# Tuning a minibinder against a C-type lysozyme inhibitor domain

The surface this binder covers is a stretch of beta strands and adjoining loops, where hydrophobic side chains lie among charged ones. It belongs to a C-type lysozyme inhibitor domain-containing protein from Methylopila. The binder has 78 residues and three helices.

Target sequence: MRRFAKGLVALAAVAGSGCAADVRPSLSPSAELADPVRYACNDGSFLSVRFQGDAADVTMVDGEKARLSRLRATSGVRYAADGYDLWSQGDTATWTAKGSPATACLAT

Starting binder: SPNEKAYNAMKKNAQKIKKSDDPEVKKEAEDFEKMLDEVVATAKSEAELQPKLQPLFDKIIPIQNKYEEAERKKAAAQ

Structure prediction before any mutation:
Amino acid sequence: MRRFAKGLVALAAVAGSGCAADVRPSLSPSAELADPVRYACNDGSFLSVRFQGDAADVTMVDGEKARLSRLRATSGVRYAADGYDLWSQGDTATWTAKGSPATACLAT
Amino acid sequence: SPNEKAYNAMKKNAQKIKKSDDPEVKKEAEDFEKMLDEVVATAKSEAELQPKLQPLFDKIIPIQNKYEEAERKKAAAQ
């Protein structure tokens, strides 16, 4: 006779709390003081990008803003979030806005 | 075209900012829109137009920053 029908406490998988790391804009004081880099893109986009080490703050030609997180890249620096992707290599970059093909950009 | 896409994007942004309750922000957006339309109306080619659009993007950024600050103050006052 065994009446141990006790539901074990199931530790539910942690529901995705989004970015657990709270990255403040001031993590790189030098980057906060740096001027943004301007890009002109072949698809008519213009970008203003403030690089902050582990993040990039992007202002788009329509005024939309996005904060992108650094990804691992084999060359240059790459950032992505929310369907945006910026891959910067020297004076060039590849920009992808959600729903649009990638476009080539030049720093101005 | 790329120039038409950039013009439409900046025009739509300026029209949004023009609805600001802040009279300085509204005036700056109105002046920007007139400048944008004049540049597009007077450019004689796509090649002439493209380099003139970049400085306009640079000009709208501080106007938009003022607009966003005004909107944050409104939201914080609720």
């Amino acid at each position: 006779m065994r009446r141990f029908a006790k539901g074990l406490v199931a530790l539910a998988a942690v529901a995705g709390s989004g970015c657990a790391a709270d990255v403040r804009p001031s993590l790189s004081p030098s980057a906060e003081l740096a001027d943004p880099v301007r890009y002109a893109c072949n698809d008519g986009s213009f970008l203003s990008v403030r690089f902050q080490g582990d993040a990039a703050d992007v202002t788009m030609v329509d005024g939309e803003k996005a904060r992108l997180s650094r990804l691992r890249a084999t060359s240059g620096v790459r950032y992505a979030a929310d369907g945006y992707d910026l891959w910067s290599q020297g004076d060039t970059a590849t920009w992808t806005a959600k729903g649009s093909p990638a476009t080539a950009c030049l720093a101005t | 075209s790329p120039n038409e896409k950039a013009y439409n994007a900046m025009k739509k942004n300026a029209q949004k900012i023009k609805k600001s309750d802040d009279p300085e922000v509204k005036k700056e957006a109105e002046d920007f829109e007139k400048m944008l339309d004049e540049v597009v109306a007077t450019a004689k080619s796509e090649a002439e137009l493209q380099p003139k659009l970049q400085p306009l993007f640079d000009k709208i950024i501080p106007i938009q920053n003022k607009y966003e600050e005004a909107e944050r103050k409104k939201a914080a006052a609720q």

All structures here are computed, as is every verdict on whether binding improves, weakens or holds; nothing is measured. Each mutant is built from, and compared with, the best design so far, called the working design. Mutations are always in the binder, and target residues are labelled as such.

## Gln54 to Leu, Asn65 to Asp, Glu68 to Asp

On helix 3, Gln54 rests against target Phe46, while Asn65 hydrogen-bonds to target Lys65 and Glu68 forms a salt bridge with it. Predicted affinity rises, and this mutant becomes the working design.

Leu54 touches target Arg38, Ala40, Phe46 and Thr108, with a backbone hydrogen bond to the arginine. Both aspartates pair with target Lys65. Broader packing and the added charge pair could each contribute.

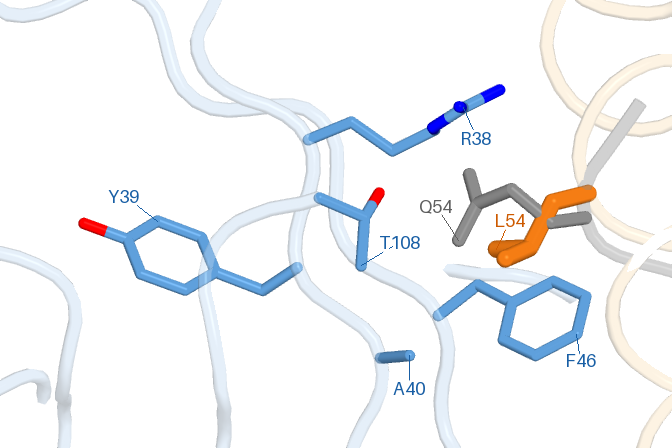
Gln54 to Leu, with the old side chain gray, the new one orange, and target residues including Arg38, Ala40, Phe46 and Thr108 blue. Each close-up shows one of several predicted models, with close polar atoms joined by dashes; a bond that most other predictions lack is treated as absent in the text.

## Asn13 to Phe, Leu53 to Ala, Asp58 to Glu

Asn13, on helix 1, touches target Asp62. On helix 3, Leu53 meets target Phe46 and Asp58 pairs with target Arg38.

The mutant is far inferior by the score, with no reliable binding geometry. Trimming a hydrophobic contact or putting a bulky ring beside an acidic loop may be responsible.

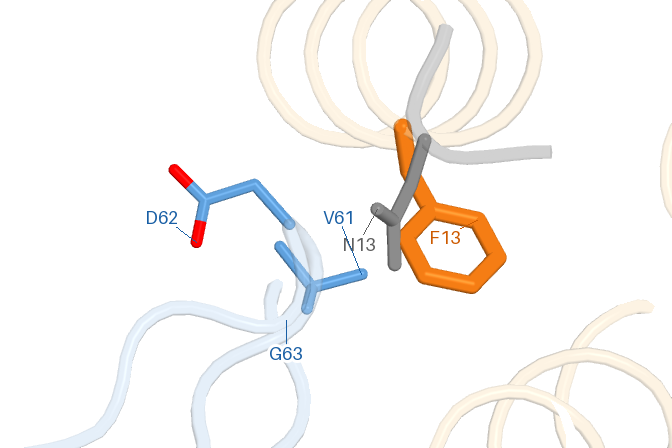
Asn13 to Phe beside target Val61, Asp62 and Gly63.

## Met35 to Ala, Leu54 to Gln, Asp68 to Glu

Met35, on helix 2, has no lasting target contact. The other mutations restore starting residues, replacing Leu54 beside target Phe46 and Asp68 opposite target Lys65. Predicted affinity falls.

Glu68 keeps the salt bridge, but Gln54 loses target Arg38 and Ala40. That suggests leucine's packing matters, though the other mutations may share the blame.

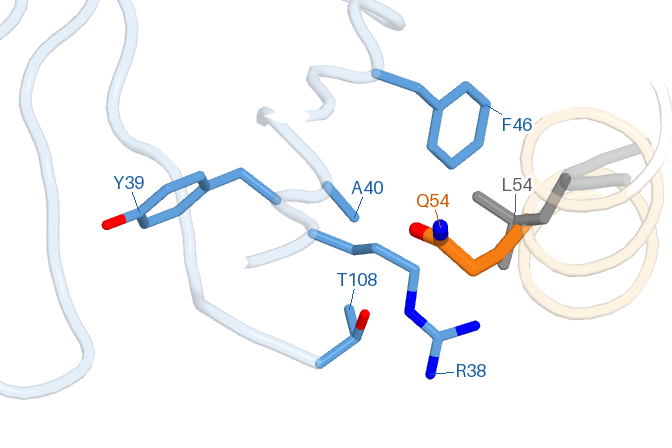
Leu54 to Gln among target Arg38, Ala40, Phe46 and Thr108.

## Ala6 to Gly, Asn13 to Gln, Phe57 to Asp

On helix 1, Ala6 touches target Phe46 and Asn13 target Asp62. Phe57, on helix 3, spans target Arg38, Phe46, Leu47, Ser48, Met60 and Val61.

The combination is predicted to be severely damaging, and the binder's placement becomes uncertain. Aspartate probably suits this largely hydrophobic patch poorly, and glycine may loosen helix 1.

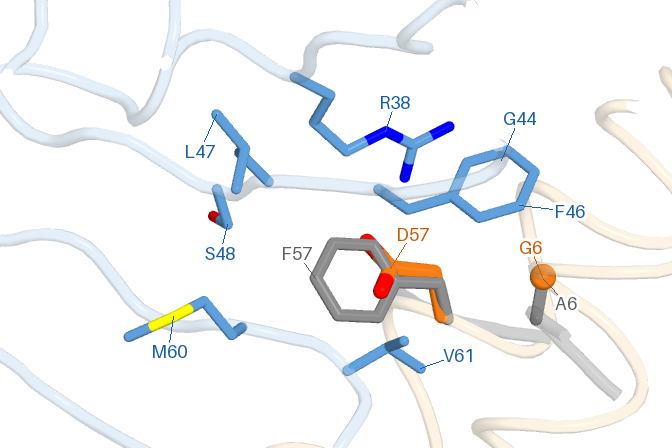
Phe57 to Asp and Ala6 to Gly near target Phe46, Leu47 and Val61.

## Ala9 to His, Leu54 to Trp, Asp58 to Gln

Ala9, on helix 1, lies against target Val61 and Asp62, while Leu54 and Asp58 both engage target Arg38. Predicted affinity falls steeply, leaving no dependable model of the complex. Larger rings may crowd the interface, and glutamine cannot form a salt bridge.

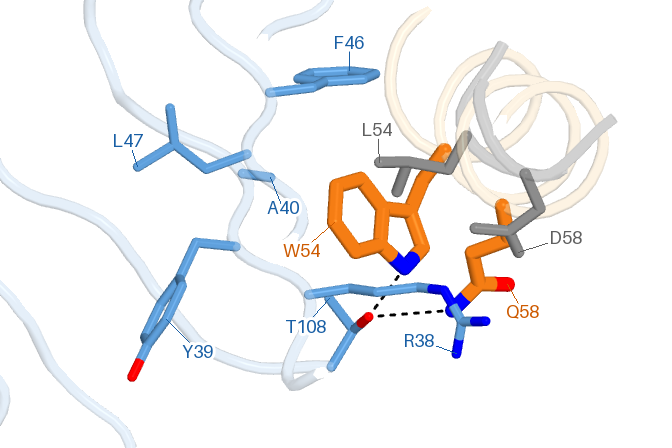
Leu54 to Trp and Asp58 to Gln near target Arg38 and Phe46.

## Pro2 to His, Leu54 to Tyr, Asp58 to Ile

Pro2 grazes the target around Asp43, Leu54 sits between target Arg38 and Phe46, and Asp58 pairs with that arginine. The mutant is inferior by the score.

His2 hydrogen-bonds to the backbone of target Asn42, and Tyr54 to target Thr108. These gains apparently do not offset losses that include the salt bridge and the contact with target Ala40.

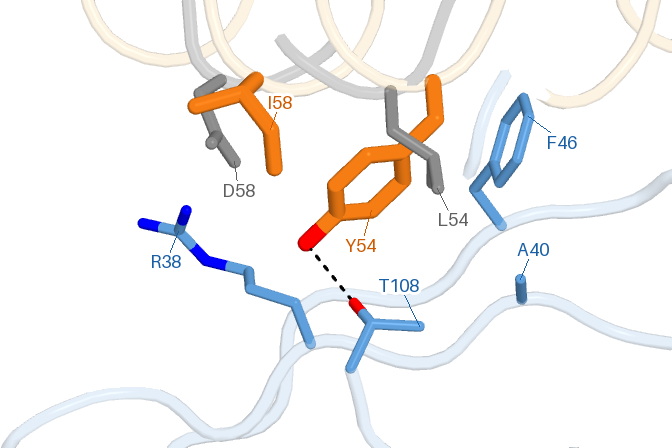
Leu54 to Tyr and Asp58 to Ile with target Arg38, Phe46 and Thr108.

## Asn13 to Gly, Ile61 to Val, Lys66 to Ala

Asn13 touches target Asp62. On helix 3, Ile61 skims target Ser48 and Thr59, and Lys66 has no regular partner across the interface. The set is predicted to be advantageous and is carried forward.

The binder's Val61 now meets target Arg38, Gly13 hardly reaches the target, and Lys5 pairs with target Asp43, although Leu54 loses target Arg38. Smaller side chains may let the helices settle more comfortably.

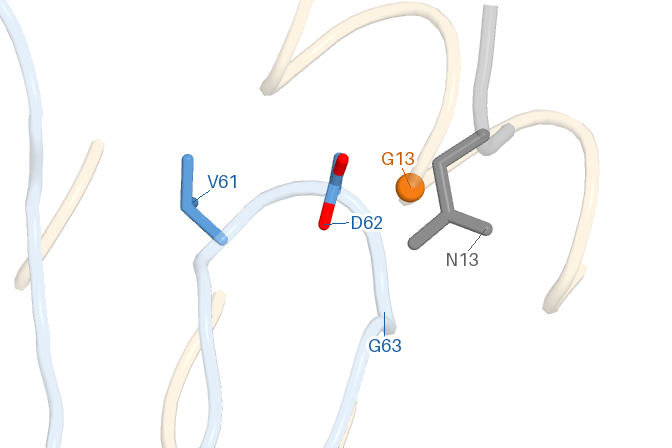
Asn13 to Gly beside target Val61, Asp62 and Gly63.

## Lys16 to Glu, Leu54 to Phe, Val61 to Gly

Lys16, on helix 1, hydrogen-bonds to the backbone of target Gly63. Leu54 touches target Thr108, and the binder's Val61 touches target Arg38.

Predicted affinity drops sharply, and no trustworthy arrangement emerges. Possible causes include a negative charge near an acidic loop, an oversized ring and a helix weakened by glycine.

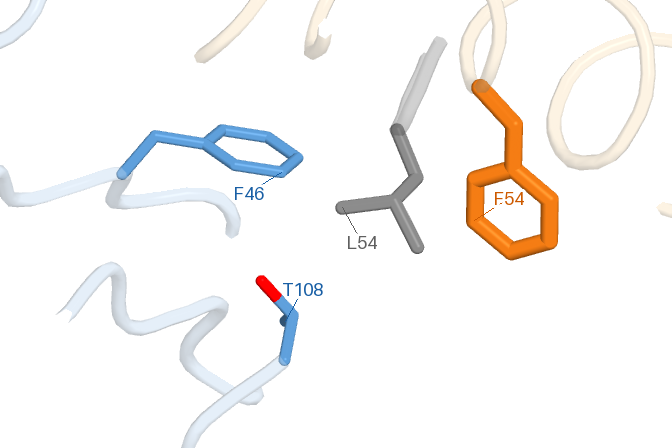
Leu54 to Phe, overlaid on the working design, near target Phe46 and Thr108.

## Asp58 to Gln, Ile60 to Phe, Gln64 to Met

Along helix 3, Asp58 pairs with target Arg38, Ile60 touches target Val61, and Gln64 hydrogen-bonds to the backbone of target Met60 and Val61.

By the score this mutant is far inferior, and its contacts cannot be read reliably. Removing a salt bridge and a hydrogen-bonding amide together is a plausible cause.

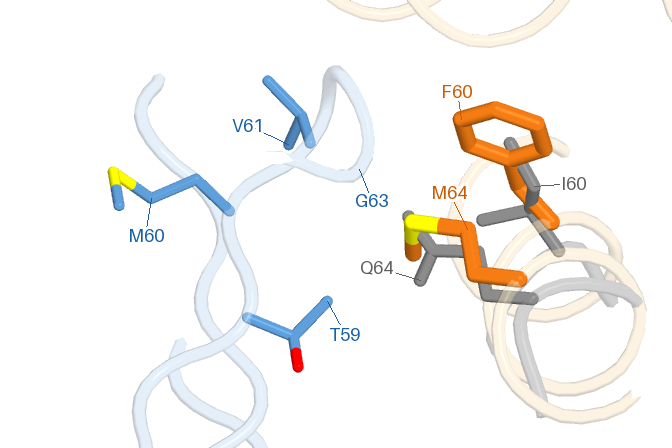
Gln64 to Met and Ile60 to Phe near target Met60, Val61 and Gly63.

## Lys12 to Gly, Phe57 to Tyr, Gln64 to Glu

Lys12, on helix 1, leans on target Asp62, Phe57 covers the patch around target Phe46, and Gln64 bonds to the target backbone.

The predicted damage is large, with no settled binding mode. Tyrosine's hydroxyl may be costly to bury, and charged glutamate cannot donate hydrogen bonds as glutamine does.

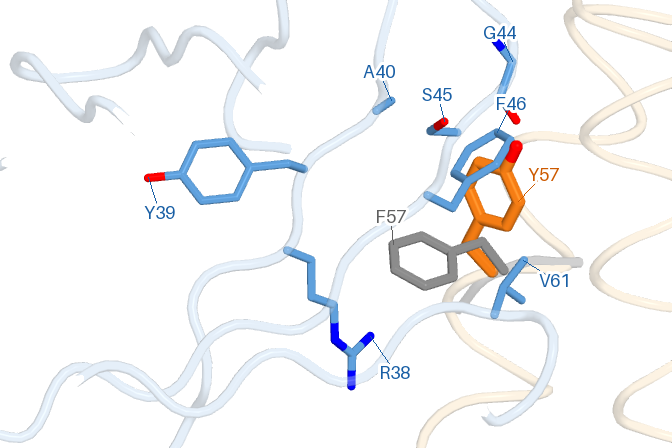
Phe57 to Tyr, overlaid on the working design, near target Arg38, Phe46 and Val61.

## Ala6 to Val, Leu54 to Phe, Phe57 to Trp

Ala6 and Phe57 both contact target Phe46, and Leu54 touches target Thr108. Predicted affinity falls a long way, and the binder cannot be placed with confidence. Every mutation adds bulk, so the interface may be overfilled.

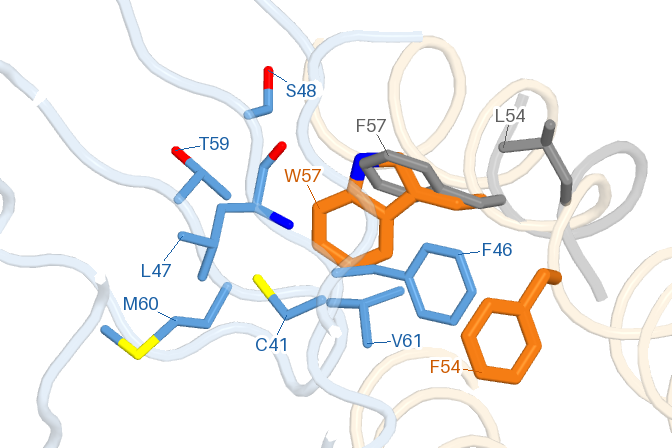
Phe57 to Trp and Leu54 to Phe, overlaid on the working design, near target Phe46, Leu47 and Val61.

## Lys5 to Arg, Met10 to Leu, Gln64 to Ala

On helix 1, Lys5 engages target Asp43 and Ser45, and Met10 rests on target Phe46 and Val61. Gln64 bonds to the target backbone.

The result is far inferior by the score, with an uncertain complex. Alanine lacks glutamine's hydrogen-bonding group, and the two conservative swaps may also alter the fit.

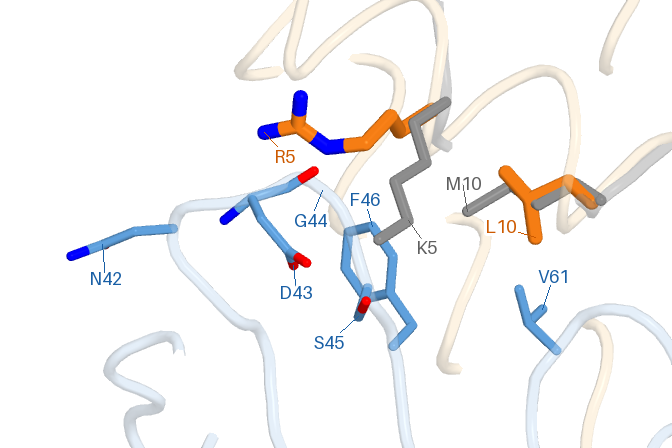
Lys5 to Arg and Met10 to Leu, overlaid on the working design, near target Asp43, Phe46 and Val61.

## Phe57 to Gly, Gln64 to Arg, Asp68 to Gln

Phe57 covers the target's hydrophobic patch, Gln64 bonds to its backbone, and Asp68 pairs with target Lys65. Predicted affinity plunges, and no convincing complex remains. Deleting the ring probably leaves a gap, while the other mutations make the binder more positive near a target lysine.

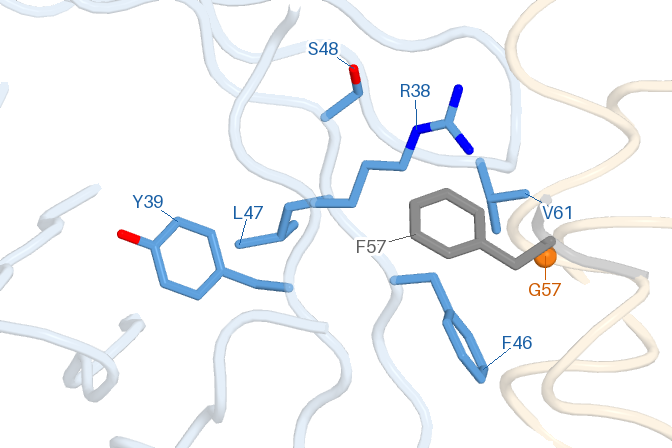
Phe57 to Gly, overlaid on the working design, near target Phe46, Leu47 and Val61.

## Pro55 to Glu, Ile60 to Phe, Gln64 to Ser

Pro55, within helix 3, makes no stable target contact. Ile60 touches target Val61, and Gln64 bonds to the backbone there. The mutant is superior by the score and becomes the working design.

The binder shifts. Phe60 lies against target Asp62 and Gly63, Ser64 hydrogen-bonds to target Lys65 and the backbone of target Gly63, and Leu54 regains target Arg38 and Ala40. Glu55 only brushes that arginine, but removing proline may steady the helix. Phe60 also appears in an earlier heavy loss, so the accompanying mutations seem to matter.

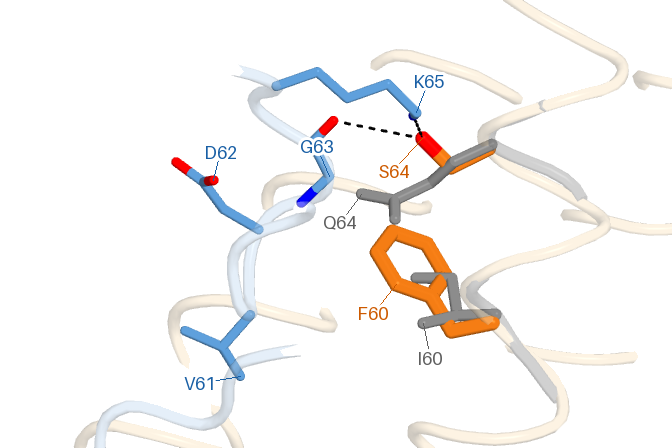
Gln64 to Ser and Ile60 to Phe near target Asp62, Gly63 and Lys65, with the old binder overlaid on the new.

## Ala6 to Ser, Lys18 to Gln, Ser20 to Asn

Ala6 touches target Phe46, whereas Lys18 in helix 1 and Ser20 in the following loop lack steady contacts. The mutations are predicted to be tolerated, and the working design stays.

In a shifted complex, Ser6 keeps that contact and hydrogen-bonds to the backbone of target Gly44. The bond may merely repay the cost of taking a hydroxyl out of water.

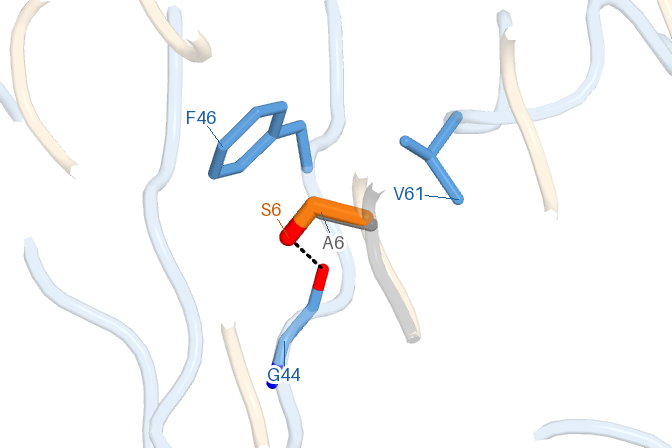
Ala6 to Ser near target Gly44 and Phe46, with the old binder overlaid on the new.

## Phe60 to Ile, Pro62 to Ala, Asp68 to Glu

Phe60 meets target Asp62 and Gly63, Pro62 in helix 3 has no lasting partner, and Asp68 pairs with target Lys65. Predicted affinity holds about level, and nothing is carried forward.

The binder moves, Ile60 scarcely reaches the target, and Glu68 touches the lysine without a salt bridge. A new bridge from Lys16 to target Glu64 may compensate.

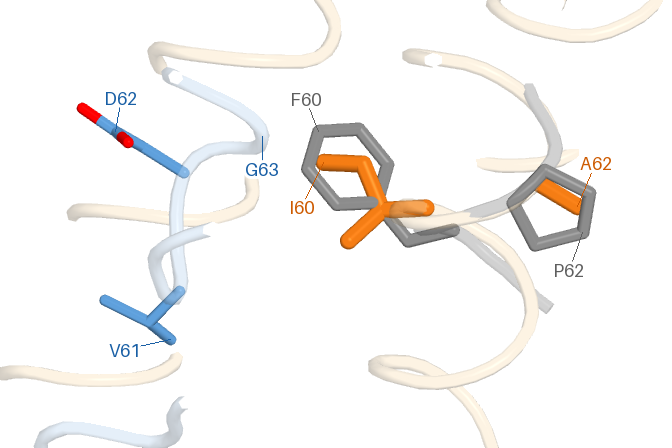
Phe60 to Ile and Pro62 to Ala with target Val61, Asp62 and Gly63, the old binder overlaid on the new.

## Ala6 to Thr, Glu24 to Val, Glu28 to Leu

Ala6 sits against target Phe46, and neither helix 2 glutamate contacts the target steadily. The mutant is comparable by the score and is not adopted.

Thr6 bonds to the backbone of target Gly44, but the binder shifts and Met10 loses target Phe46, perhaps an even trade.

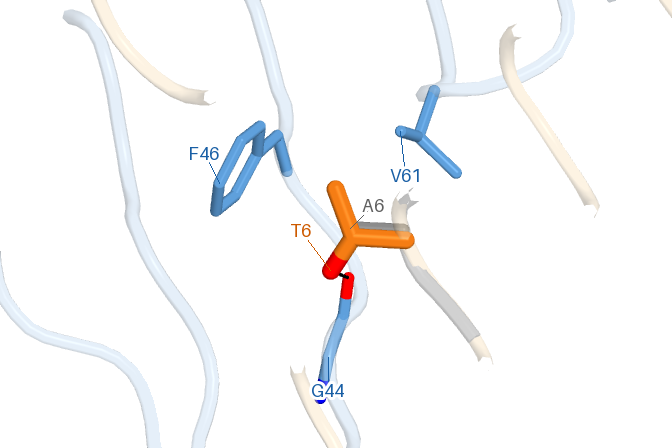
Ala6 to Thr beside target Gly44, Phe46 and Val61.

## Glu55 to Lys, Ser64 to Asn, Ala76 to Glu

Glu55 grazes target Arg38, Ser64 bonds to target Gly63 and Lys65, and Ala76 lies off the interface, late in helix 3. Predicted affinity is essentially unchanged, so the working design stands.

Asn64 keeps a backbone bond to target Gly63. Lys55 remains peripheral, which suggests that its charge matters little.

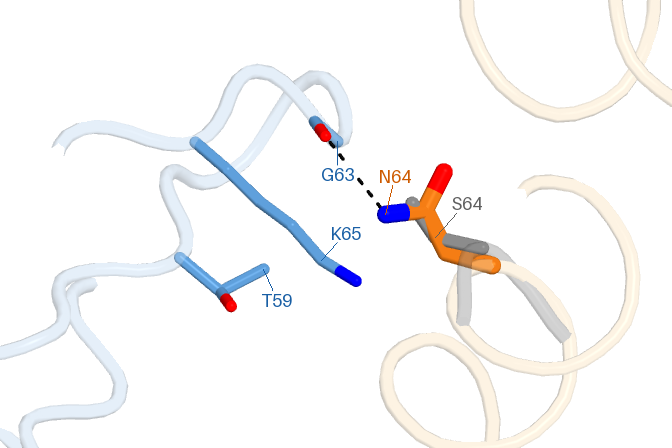
Ser64 to Asn near target Thr59, Gly63 and Lys65.

## Ala6 to Ile, Leu53 to Ala, Asp68 to Tyr

Ala6 and Leu53 both touch target Phe46, and Asp68 pairs with target Lys65. This combination is predicted to be damaging.

Ile6 and Ala53 still reach the ring, but the binder shifts, separating Met10 from it, Leu54 from target Ala40 and Phe57 from target Arg38. Tyr68 trades the salt bridge for a hydrogen bond to target Glu64, and Asp65 gains a bridge to target Arg50. Poorer central packing likely outweighs these additions.

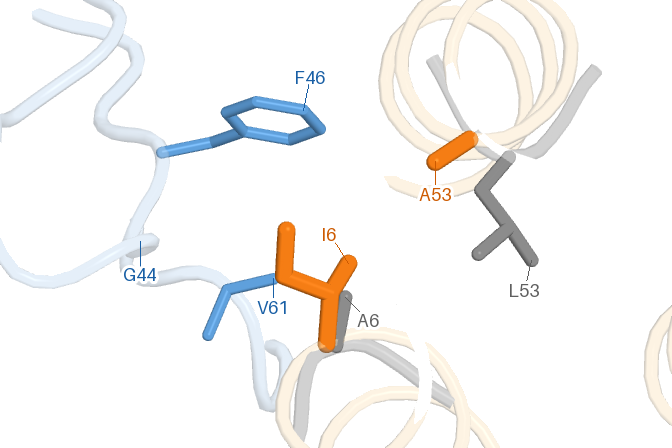
Ala6 to Ile and Leu53 to Ala near target Gly44 and Phe46, with the old binder overlaid on the new.

## What this target wants from a binder

The best design is the one completed by Pro55 to Glu, Ile60 to Phe and Gln64 to Ser. It also carries Gly13, Leu54, Val61, Asp65, Ala66 and Asp68, and is far superior to the start by the score.

Final binder: SPNEKAYNAMKKGAQKIKKSDDPEVKKEAEDFEKMLDEVVATAKSEAELQPKLLELFDKFVPISDAYDEAERKKAAAQ

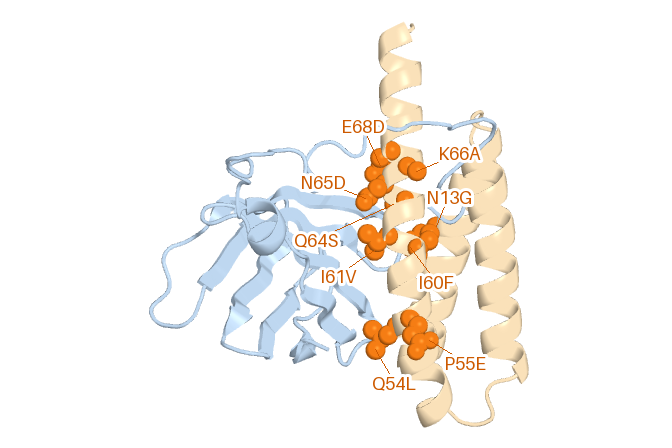
The final complex, with the target pale blue, the binder pale orange, and side chains that differ from the start as orange spheres.

Because mutations always come in groups, preferences at single positions are inferences. The predictions favor a closely fitted hydrophobic center over target Phe46 and Val61, with the binder's Phe57 flanked by Leu53, Leu54, Met10 and Ala9. Binder position 6 accepts alanine, serine or threonine.

Around that center they favor complementary charges: Lys5 for target Asp43, Asp58 for target Arg38, and acidic residues at binder positions 65 and 68 for target Lys65. Position 64 suits a neutral hydrogen-bonding side chain, such as serine or asparagine, that reaches the target backbone. Position 60 accommodates phenylalanine or isoleucine.

The predictions argue against replacing Phe57 or Asp58, putting an aromatic ring at 54, using glycine or larger hydrophobic residues at 6, and making 64 charged or nonpolar. Every mutant with one of those changes is inferior by the score.